# Antibody mutations against an Azospirillum DUF305 protein

The target is a DUF305 domain-containing protein from unclassified Azospirillum.

Target sequence: MVQGGSMSNSPGSQAMMGSMRKMQQSMMTQPMTGDTDHDFASLMREHHRGAVDMARAELQNGRDPELQKLARKIITGQEKEIGQLGRWLACHLAKPLQS

Starting antibody Fv: VH: EVQLVESGGGLVQPGGSLRLSCAASGFDEDNPYVHWVRQAPGKGLEWVASISLNSGYTYYADSVKGRFTISADTSKNTAYLQMNSLRAEDTAVYYCARTEWFEDSTSLWLLAYWGQGTLVTVSS VL: DIQMTQSPSSLSASVGDRVTITCRASQSINNQFAWYQQKPGKAPKLLIYSASNLYSGVPSRFSGSRSGTDFTLTISSLQPEDFATYYCQQENIYTVTFGQGTKVEIK

This is the structural model for those sequences.
Amino acid sequence: MVQGGSMSNSPGSQAMMGSMRKMQQSMMTQPMTGDTDHDFASLMREHHRGAVDMARAELQNGRDPELQKLARKIITGQEKEIGQLGRWLACHLAKPLQS
Amino acid sequence: EVQLVESGGGLVQPGGSLRLSCAASGFDEDNPYVHWVRQAPGKGLEWVASISLNSGYTYYADSVKGRFTISADTSKNTAYLQMNSLRAEDTAVYYCARTEWFEDSTSLWLLAYWGQGTLVTVSS
Amino acid sequence: DIQMTQSPSSLSASVGDRVTITCRASQSINNQFAWYQQKPGKAPKLLIYSASNLYSGVPSRFSGSRSGTDFTLTISSLQPEDFATYYCQQENIYTVTFGQGTKVEIK
Repeated sequence: MVQGGSMSNSPGSQAMMGSMRKMQQSMMTQPMTGDTDHDFASLMREHHRGAVDMARAELQNGRDPELQKLARKIITGQEKEIGQLGRWLACHLAKPLQS
Repeated sequence: EVQLVESGGGLVQPGGSLRLSCAASGFDEDNPYVHWVRQAPGKGLEWVASISLNSGYTYYADSVKGRFTISADTSKNTAYLQMNSLRAEDTAVYYCARTEWFEDSTSLWLLAYWGQGTLVTVSS
Repeated sequence: DIQMTQSPSSLSASVGDRVTITCRASQSINNQFAWYQQKPGKAPKLLIYSASNLYSGVPSRFSGSRSGTDFTLTISSLQPEDFATYYCQQENIYTVTFGQGTKVEIK
């Protein structure tokens, strides 16, 4: 059964798949400190960067007005959250695990 | 109303440095982008750099990568363009521009607000 | 790189004429496209966004359209205040490119 891989050779679908791979690699390379707050902030920031890239691919290549409007809002909202997570990380050191 | 005032232009020798400032009224999280666009005498418009005041992401034209740095201080509503290793072809009026968000648009970088520009002359 | 090829580079027209200016993108950019007007010694002003939407305060004699990668600005009846240079702009997710401009002069 052919899934979307060959049917998704369009530039937009390829850009989204590339964004997903980059996001996964970036998230997997974040060191897990054991501090839940710190680990949430660092992982979620990388997740959001990938989501922004996918939404930009929709803006560049998509046709549906509802999804295009949503993609624009995803970019705007998640760029705000990337900033918030980054500022939190800059002001907080990871806490050691308690034994 | 949104107002943009550029400053810091002047005469500088090739290889020199200059820092431009763009003082803006207000910050809008839905319109977080600040842009620098330049225009050489008698020539067209050339985008130079952009920054998101939300994410801090920066974007540069290839002609200035490695030489120019865009930055911002949101507490002062001011964006900066640090220009290093200046060349004669950098001679231009430098405009600061801000975006406006439209509900019926999919564009992020609509340059609705422009300053009046500041002249940078790079000459021996 | 997305290149914007604008034509003509200049044109002469009389008040009342219908004027068209075209801009071609080197690849698909959807409607991430705008038109600007600039008068000598002044900053550019946004005219048209998303290829066909009039910016606030722009007279209805201005219109924009898209066919694939070809974009057109039309002034249906040229007025004295419309003699200016016009620039097209693409904005994709990482760059901005302007066309080289079209100077509209009085005949």

All structures and binding outcomes here are computational estimates, and none has been measured.

## H:N54H/H:Y57I/L:I93F

Problem: H: and L: mark the antibody's heavy and light chains, each numbered sequentially; target residues have no prefix. In CDR-H2, H:N54 rests against E79 and K80, and H:Y57 hydrogen-bonds to R49. In CDR-L3, L:I93 touches R56. What do these three mutations change?

Solution: Predicted affinity holds about level, so the starting design remains the incumbent, the best so far. The histidine adds a backbone hydrogen bond with G83, and the phenylalanine also reaches D53 and A57. Hydrogen bonds to R49 and from H:S107 to R72 disappear, perhaps cancelling those gains.

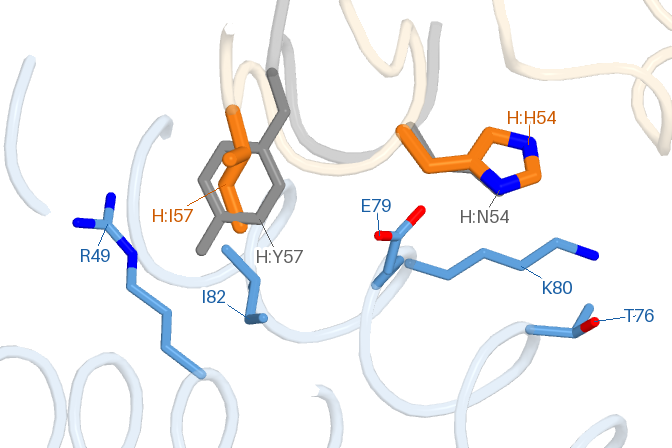
H:N54H and H:Y57I near R49, E79 and K80, with old side chains gray, new ones orange and target residues blue. Dashes in these pictures mark polar contacts in a single prediction; a bond that most other predictions lack is treated as absent in the text.

## H:Y33W/H:L108W

Problem: H:Y33 in CDR-H1 hydrogen-bonds to E79, while H:L108 in CDR-H3 lies against R72 and I75. Is there room for tryptophan at both?

Solution: The modelled interface deteriorates sharply, and the candidate cannot be placed reliably. Either bulky ring may crowd the target's helical surface.

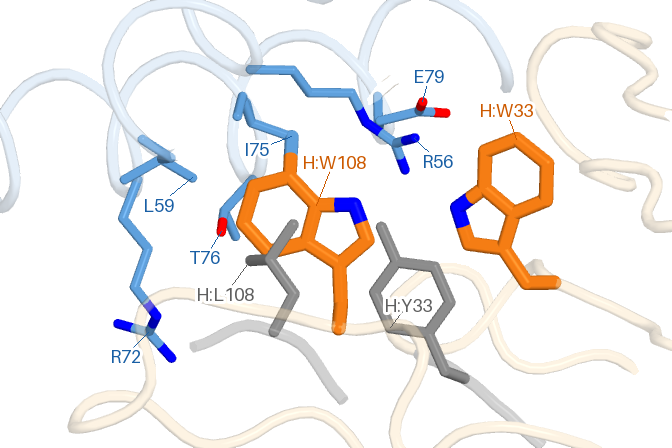
H:L108W and H:Y33W with R72, I75 and E79.

## H:Y33T/L:Y94K

Problem: H:Y33 hydrogen-bonds to E79, and L:Y94 in CDR-L3 to D53. Can threonine and lysine serve these acidic partners?

Solution: The candidate underperforms in silico, and its position is uncertain. Threonine is probably too short to reach E79, while lysine, despite a charge that suits D53, lacks tyrosine's rigid ring.

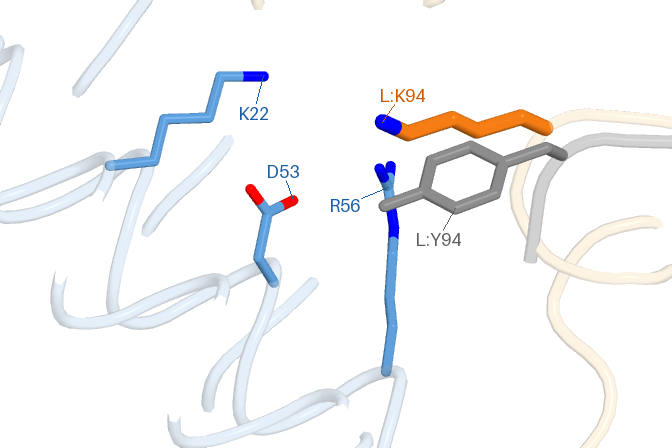
L:Y94K beside K22, D53 and R56.

## H:D30N/H:S52R/H:S105A

Problem: H:D30 in CDR-H1 forms a salt bridge with K80, H:S52 in CDR-H2 hydrogen-bonds to E79, and the CDR-H3 backbone at H:S105 bonds to R72. How does this candidate compare?

Solution: Predicted affinity falls steeply, with no dependable binding geometry. Arginine may not fit a serine's space, and removing an acid while adding a base could be unfavorable near K80.

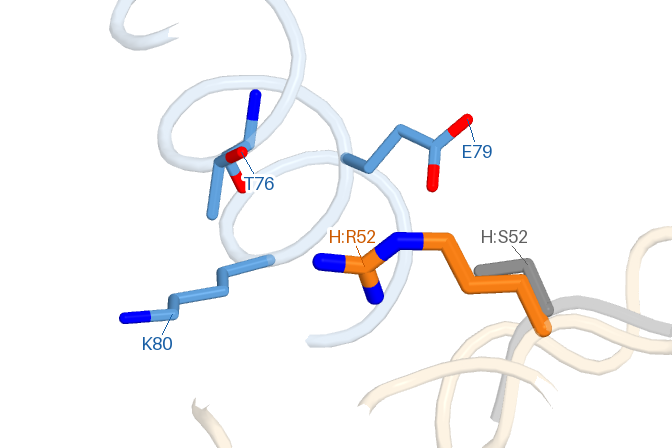
H:S52R, overlaid on the incumbent's pose, near T76, E79 and K80.

## H:W101L/H:F102L/L:Q32N

Problem: In CDR-H3, H:W101 leans on R72 and the H:F102 backbone bonds to it. L:Q32 in CDR-L1 only grazes L59 and Q60. What happens when all three shrink?

Solution: The modelled interaction gets weaker, and no clear pose emerges. Removing neighboring rings might loosen CDR-H3, but the three effects cannot be separated.

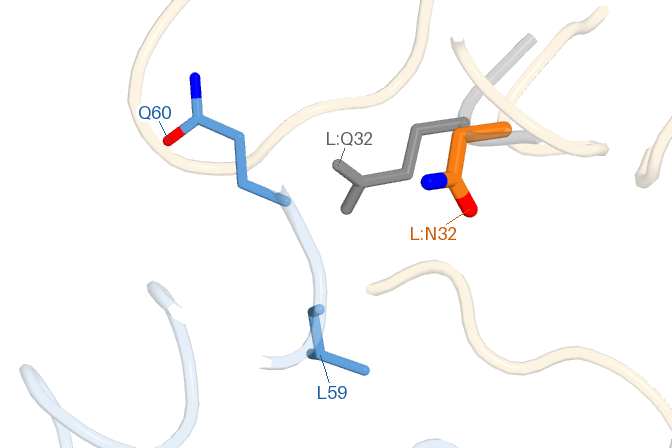
L:Q32N next to L59 and Q60.

## H:Y33R/H:Y57F/H:T106N

Problem: H:Y33 and H:Y57 hydrogen-bond to E79 and R49, respectively, and H:T106 in CDR-H3 nestles against L59 and Q68. How do their replacements fare?

Solution: They underperform in silico, leaving the placement unresolved. Arginine could pair with E79 in principle, but may not reproduce tyrosine's fit. Asparagine also lacks the threonine methyl group that plausibly suits L59.

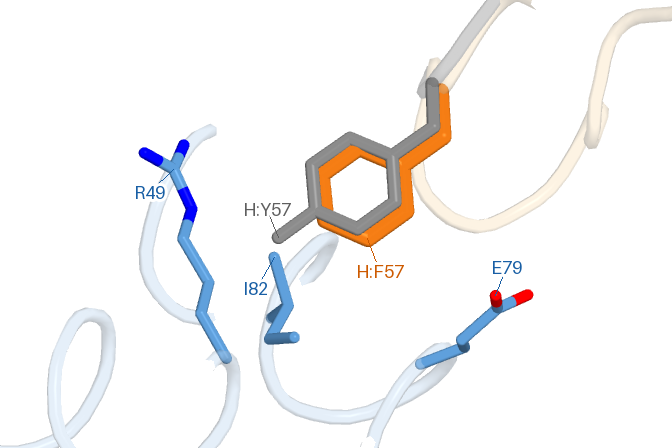
H:Y57F, superimposed on the incumbent's pose, with R49, E79 and I82.

## H:N54D/L:Q32L/L:T95S

Problem: H:N54 sits against E79 and K80, L:Q32 skims L59 and Q60, and L:T95 in CDR-L3 has no lasting contact. What follows from an acid, a leucine and a serine here?

Solution: Predicted affinity rises, and this candidate becomes the incumbent. H:D54 forms a salt bridge with K80, while H:D30 gives up its own. L:L32 settles against L59 and Q60, and L:S95 stays clear. Elsewhere, H:W101 meets T76, H:W109 and the L:N92 backbone engage R56, and H:S107 releases R72. Charge pairing and nonpolar packing may both contribute.

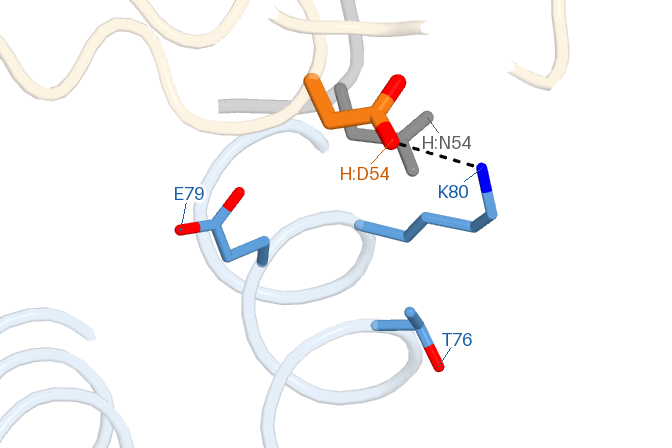
H:N54D alongside T76, E79 and K80.

## H:L108K/L:L32T

Problem: H:L108 now lies among R56, L59, R72 and I75, and L:L32 covers L59 and Q60. What if both leucines turn polar?

Solution: The modelled interaction becomes much weaker, without a trustworthy pose. Lysine would bring positive charge between arginines and onto a hydrophobic patch, a likely mismatch. Threonine may also cover L59 less well.

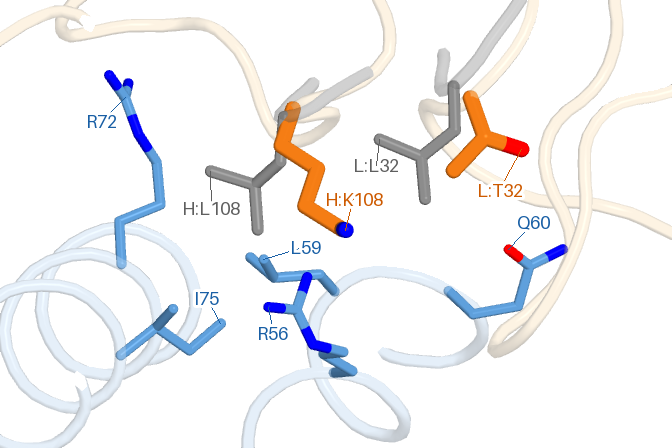
H:L108K and L:L32T among R56, L59, Q60, R72 and I75.

## H:Y57E/L:I93E

Problem: H:Y57 rests on R49. L:I93 contacts D53, R56 and A57, with its backbone bonded to R56 and Q60. What do glutamates do near these arginines?

Solution: Predicted affinity is essentially unchanged, and the incumbent stays. H:E57 gains a salt bridge with R49, but L:E93 only brushes R56 and Q60, and H:W109 leaves R56. The new charge pair may merely offset lost contact.

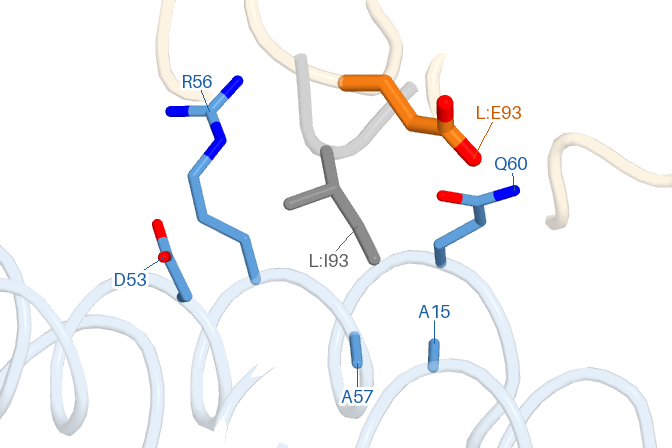
L:I93E near D53, R56, A57 and Q60.

## H:S52K/L:L32W

Problem: H:S52 hydrogen-bonds to E79, and L:L32 presses against L59 and Q60. How do larger side chains behave here?

Solution: This candidate underperforms badly in silico and finds no convincing orientation. As with the earlier arginine, a long base at H:52 may be too big despite complementing E79. Tryptophan could also overfill the space by L59.

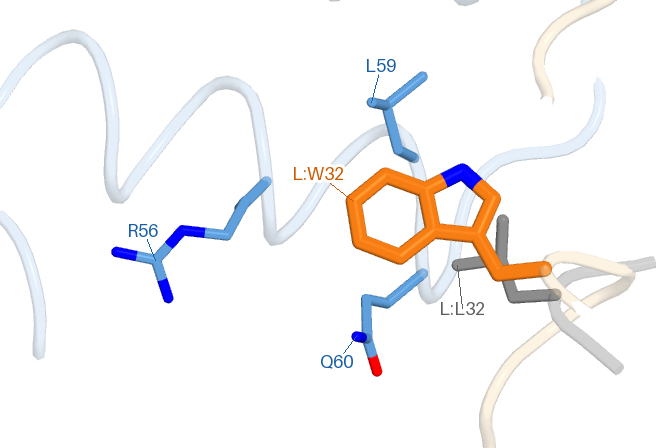
L:L32W with R56, L59 and Q60.

## H:Y33N/L:L32F/L:Y94H

Problem: H:Y33 hydrogen-bonds to E79, L:Y94 bonds to S19 and D53, and L:L32 touches L59 and Q60. Can asparagine, histidine and phenylalanine fill those respective roles?

Solution: The modelled interface deteriorates greatly, and the new contacts cannot be trusted. Asparagine and histidine can form hydrogen bonds but probably lack tyrosine's reach. The phenylalanine's share is unknown.

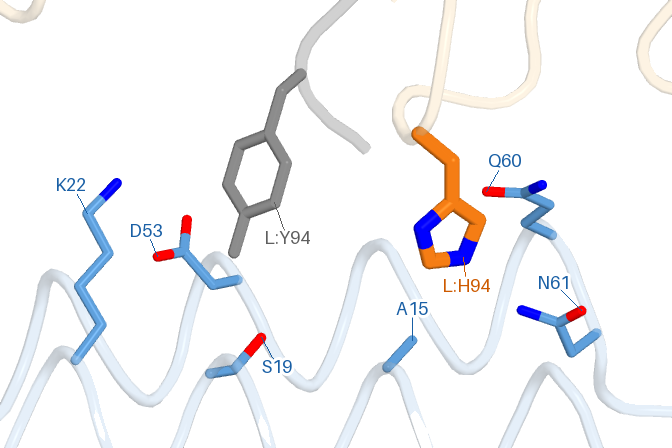
L:Y94H, laid over the incumbent's pose, near S19, K22 and D53.

## H:W109Q/L:L32Q

Problem: H:W109 in CDR-H3 leans against R56, and L:L32 against L59 and Q60. What is the effect of glutamine at both?

Solution: The modelled interaction is about as strong as before, so the incumbent is kept. H:Q109 makes no steady contact, and L:Q32 still touches L59. Backbone bonds from L:N92 and L:I93 to R56 vanish, but L:Y94 meets R56 and H:T106 meets Q68, possibly compensating. Neither replaced residue appears essential here.

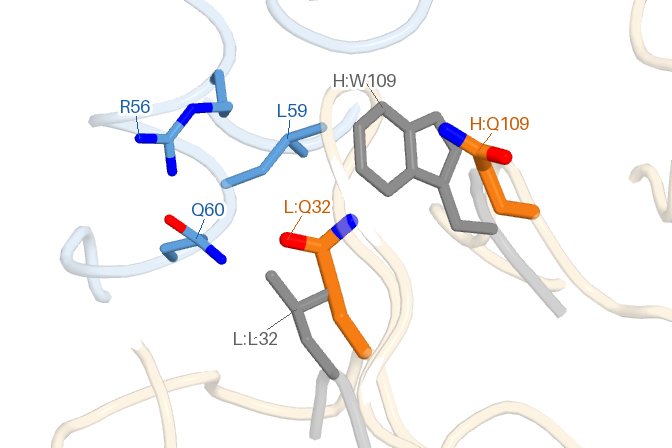
L:L32Q and H:W109Q around R56, L59 and Q60.

## H:W101Y/H:L110P/L:N92G

Problem: H:W101 touches T76, H:L110 in CDR-H3 has no steady partner, and the CDR-L3 backbone at L:N92 bonds to R56. How do a smaller ring, a proline and a glycine compare?

Solution: The candidate outperforms the incumbent in silico and replaces it. H:Y101 lies against R72, H:P110 stays off the target, and L:G92 just skims Q60. The backbone bonding to R72 shifts from H:F102 and H:S105 to H:S107, while H:Y33 packs against E79 and H:T106 against Q68. Proline and glycine may reshape the loops, though the contacts single out no cause.

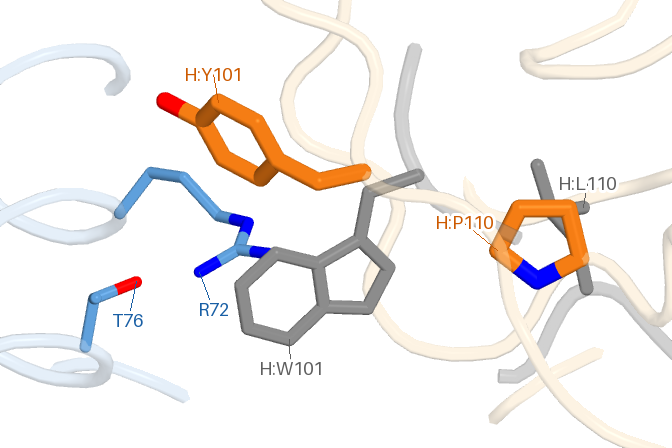
H:W101Y and H:L110P with R72 and T76.

## H:Y33F/H:Y101H/H:S105W

Problem: H:Y33 bonds to and packs against E79, H:Y101 rests on R72, and H:S105 hardly reaches R72. What does this set of rings do?

Solution: Predicted affinity falls. H:W105 spreads over K69, R72 and K73, but H:F33, lacking a hydroxyl, scarcely meets E79, and H:H101 loses steady contact. H:T106 and H:L108 both leave L59. The added surface apparently cannot repay these losses.

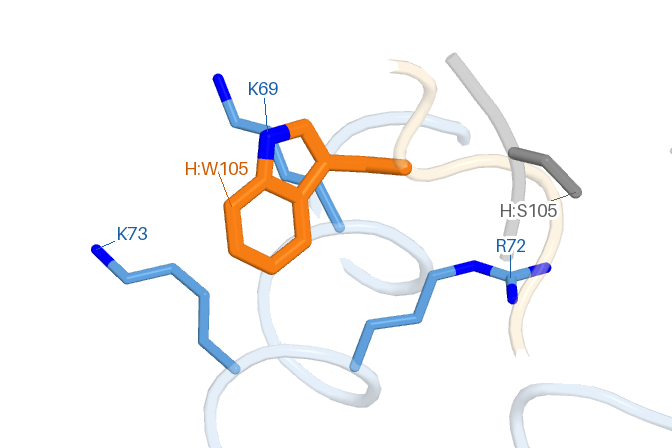
H:S105W beside K69, R72 and K73.

## H:Y101L/L:I93E

Problem: H:Y101 packs against R72, while L:I93 contacts R56 and Q60 through both packing and backbone bonds. How do leucine and glutamate fare in this setting?

Solution: The modelled interface improves, making this the new incumbent. H:L101 only brushes R72 and T76, and L:E93 keeps just its backbone bond to Q60. However, H:F102 and H:S105 regain their backbone bonds to R72, which may explain the gain. Both residues appeared in earlier candidates that brought no improvement, so context seems to matter.

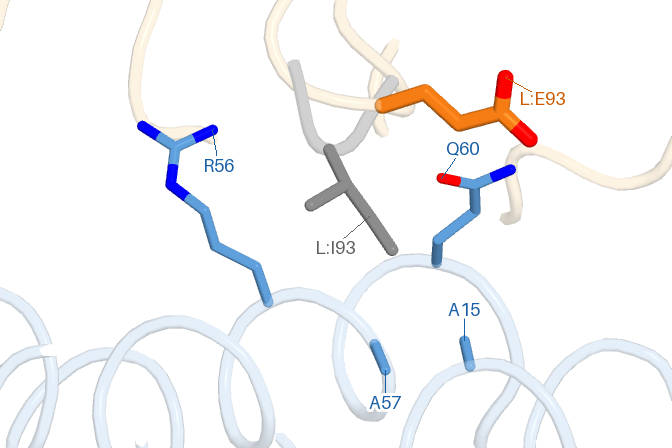
L:I93E with R56, A57 and Q60.

## H:Y33G/L:Q27Y/L:E93H

Problem: H:Y33 holds E79, L:Q27 in CDR-L1 grazes Q60, and the L:E93 backbone bonds to Q60. What results from changing all three?

Solution: The modelled interaction weakens. H:G33 no longer holds the target, whereas L:Y27 and L:H93 keep their predecessors' contacts. Losing tyrosine's grip on E79 is the likeliest cause.

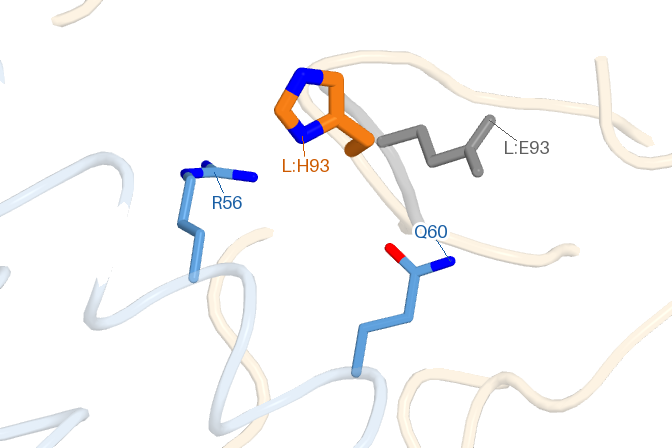
L:E93H near R56 and Q60.

## H:L101W/H:W109G/L:L32Q

Problem: H:L101 lightly touches R72 and T76, H:W109 skims R56, and L:L32 packs against L59 and Q60. What happens when two starting residues return alongside a glycine?

Solution: Predicted affinity drops sharply, and the pose is undetermined. H:W101 and L:Q32 were tolerated together earlier, so suspicion falls on glycine loosening CDR-H3, or on a poor fit with the mutations adopted since.

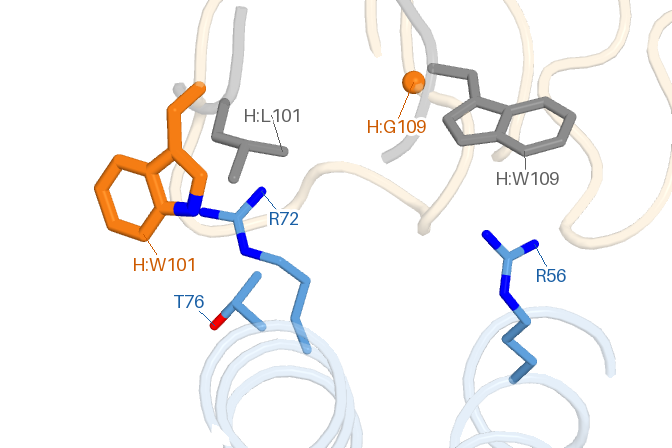
H:L101W and H:W109G, overlaid on the incumbent's pose, near R56, R72 and T76.

## The final design

The best design overall carries H:N54D/H:W101L/H:L110P/L:Q32L/L:N92G/L:I93E/L:T95S. It far outperforms the start in silico, with a confidently predicted interface.

Final sequence: VH: EVQLVESGGGLVQPGGSLRLSCAASGFDEDNPYVHWVRQAPGKGLEWVASISLDSGYTYYADSVKGRFTISADTSKNTAYLQMNSLRAEDTAVYYCARTELFEDSTSLWPLAYWGQGTLVTVSS VL: DIQMTQSPSSLSASVGDRVTITCRASQSINNLFAWYQQKPGKAPKLLIYSASNLYSGVPSRFSGSRSGTDFTLTISSLQPEDFATYYCQQEGEYSVTFGQGTKVEIK

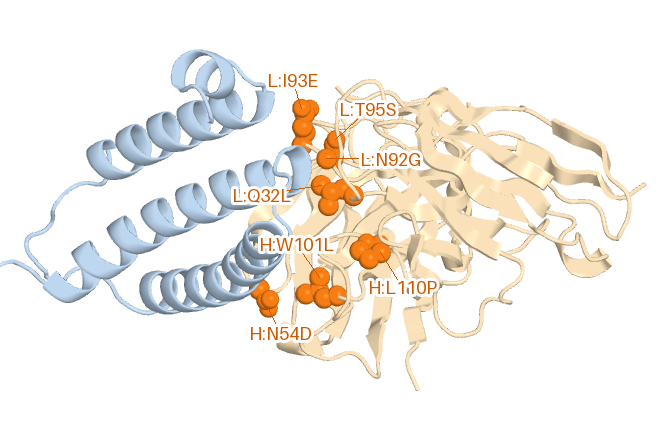
The whole final complex, with the target pale blue, the antibody pale orange and side chains that differ from the start as orange spheres.

## What the predictions favor

Every candidate combines mutations, so these preferences are inferences. Around E79 and K80, the predictions favor tyrosine at H:33 and a small serine at H:52 to hydrogen-bond to the glutamate, with aspartate at H:54 pairing with the lysine. Nearby, H:57 tolerates several side chains facing R49.

In the center, they favor a CDR-H3 that offers R72 its backbone at H:102, H:105 and H:107. H:T106 covers L59 and Q68, and a medium-sized hydrophobic residue, H:L108, fits against L59 and I75. H:101 needs little direct contact.

On the light chain, they favor tyrosine at L:94 for D53, and hydrogen bonding around Q60 from L:S28, L:N30 and the L:93 backbone. Leucine at L:32 suits L59, although glutamine can be tolerated.

The predictions argue against replacing H:Y33 or L:Y94, putting long bases at H:52, placing positive charge or extra bulk at H:108, and using aromatic rings at L:32. An added salt bridge or a broader contact does not by itself raise predicted affinity when existing contacts are lost along the way.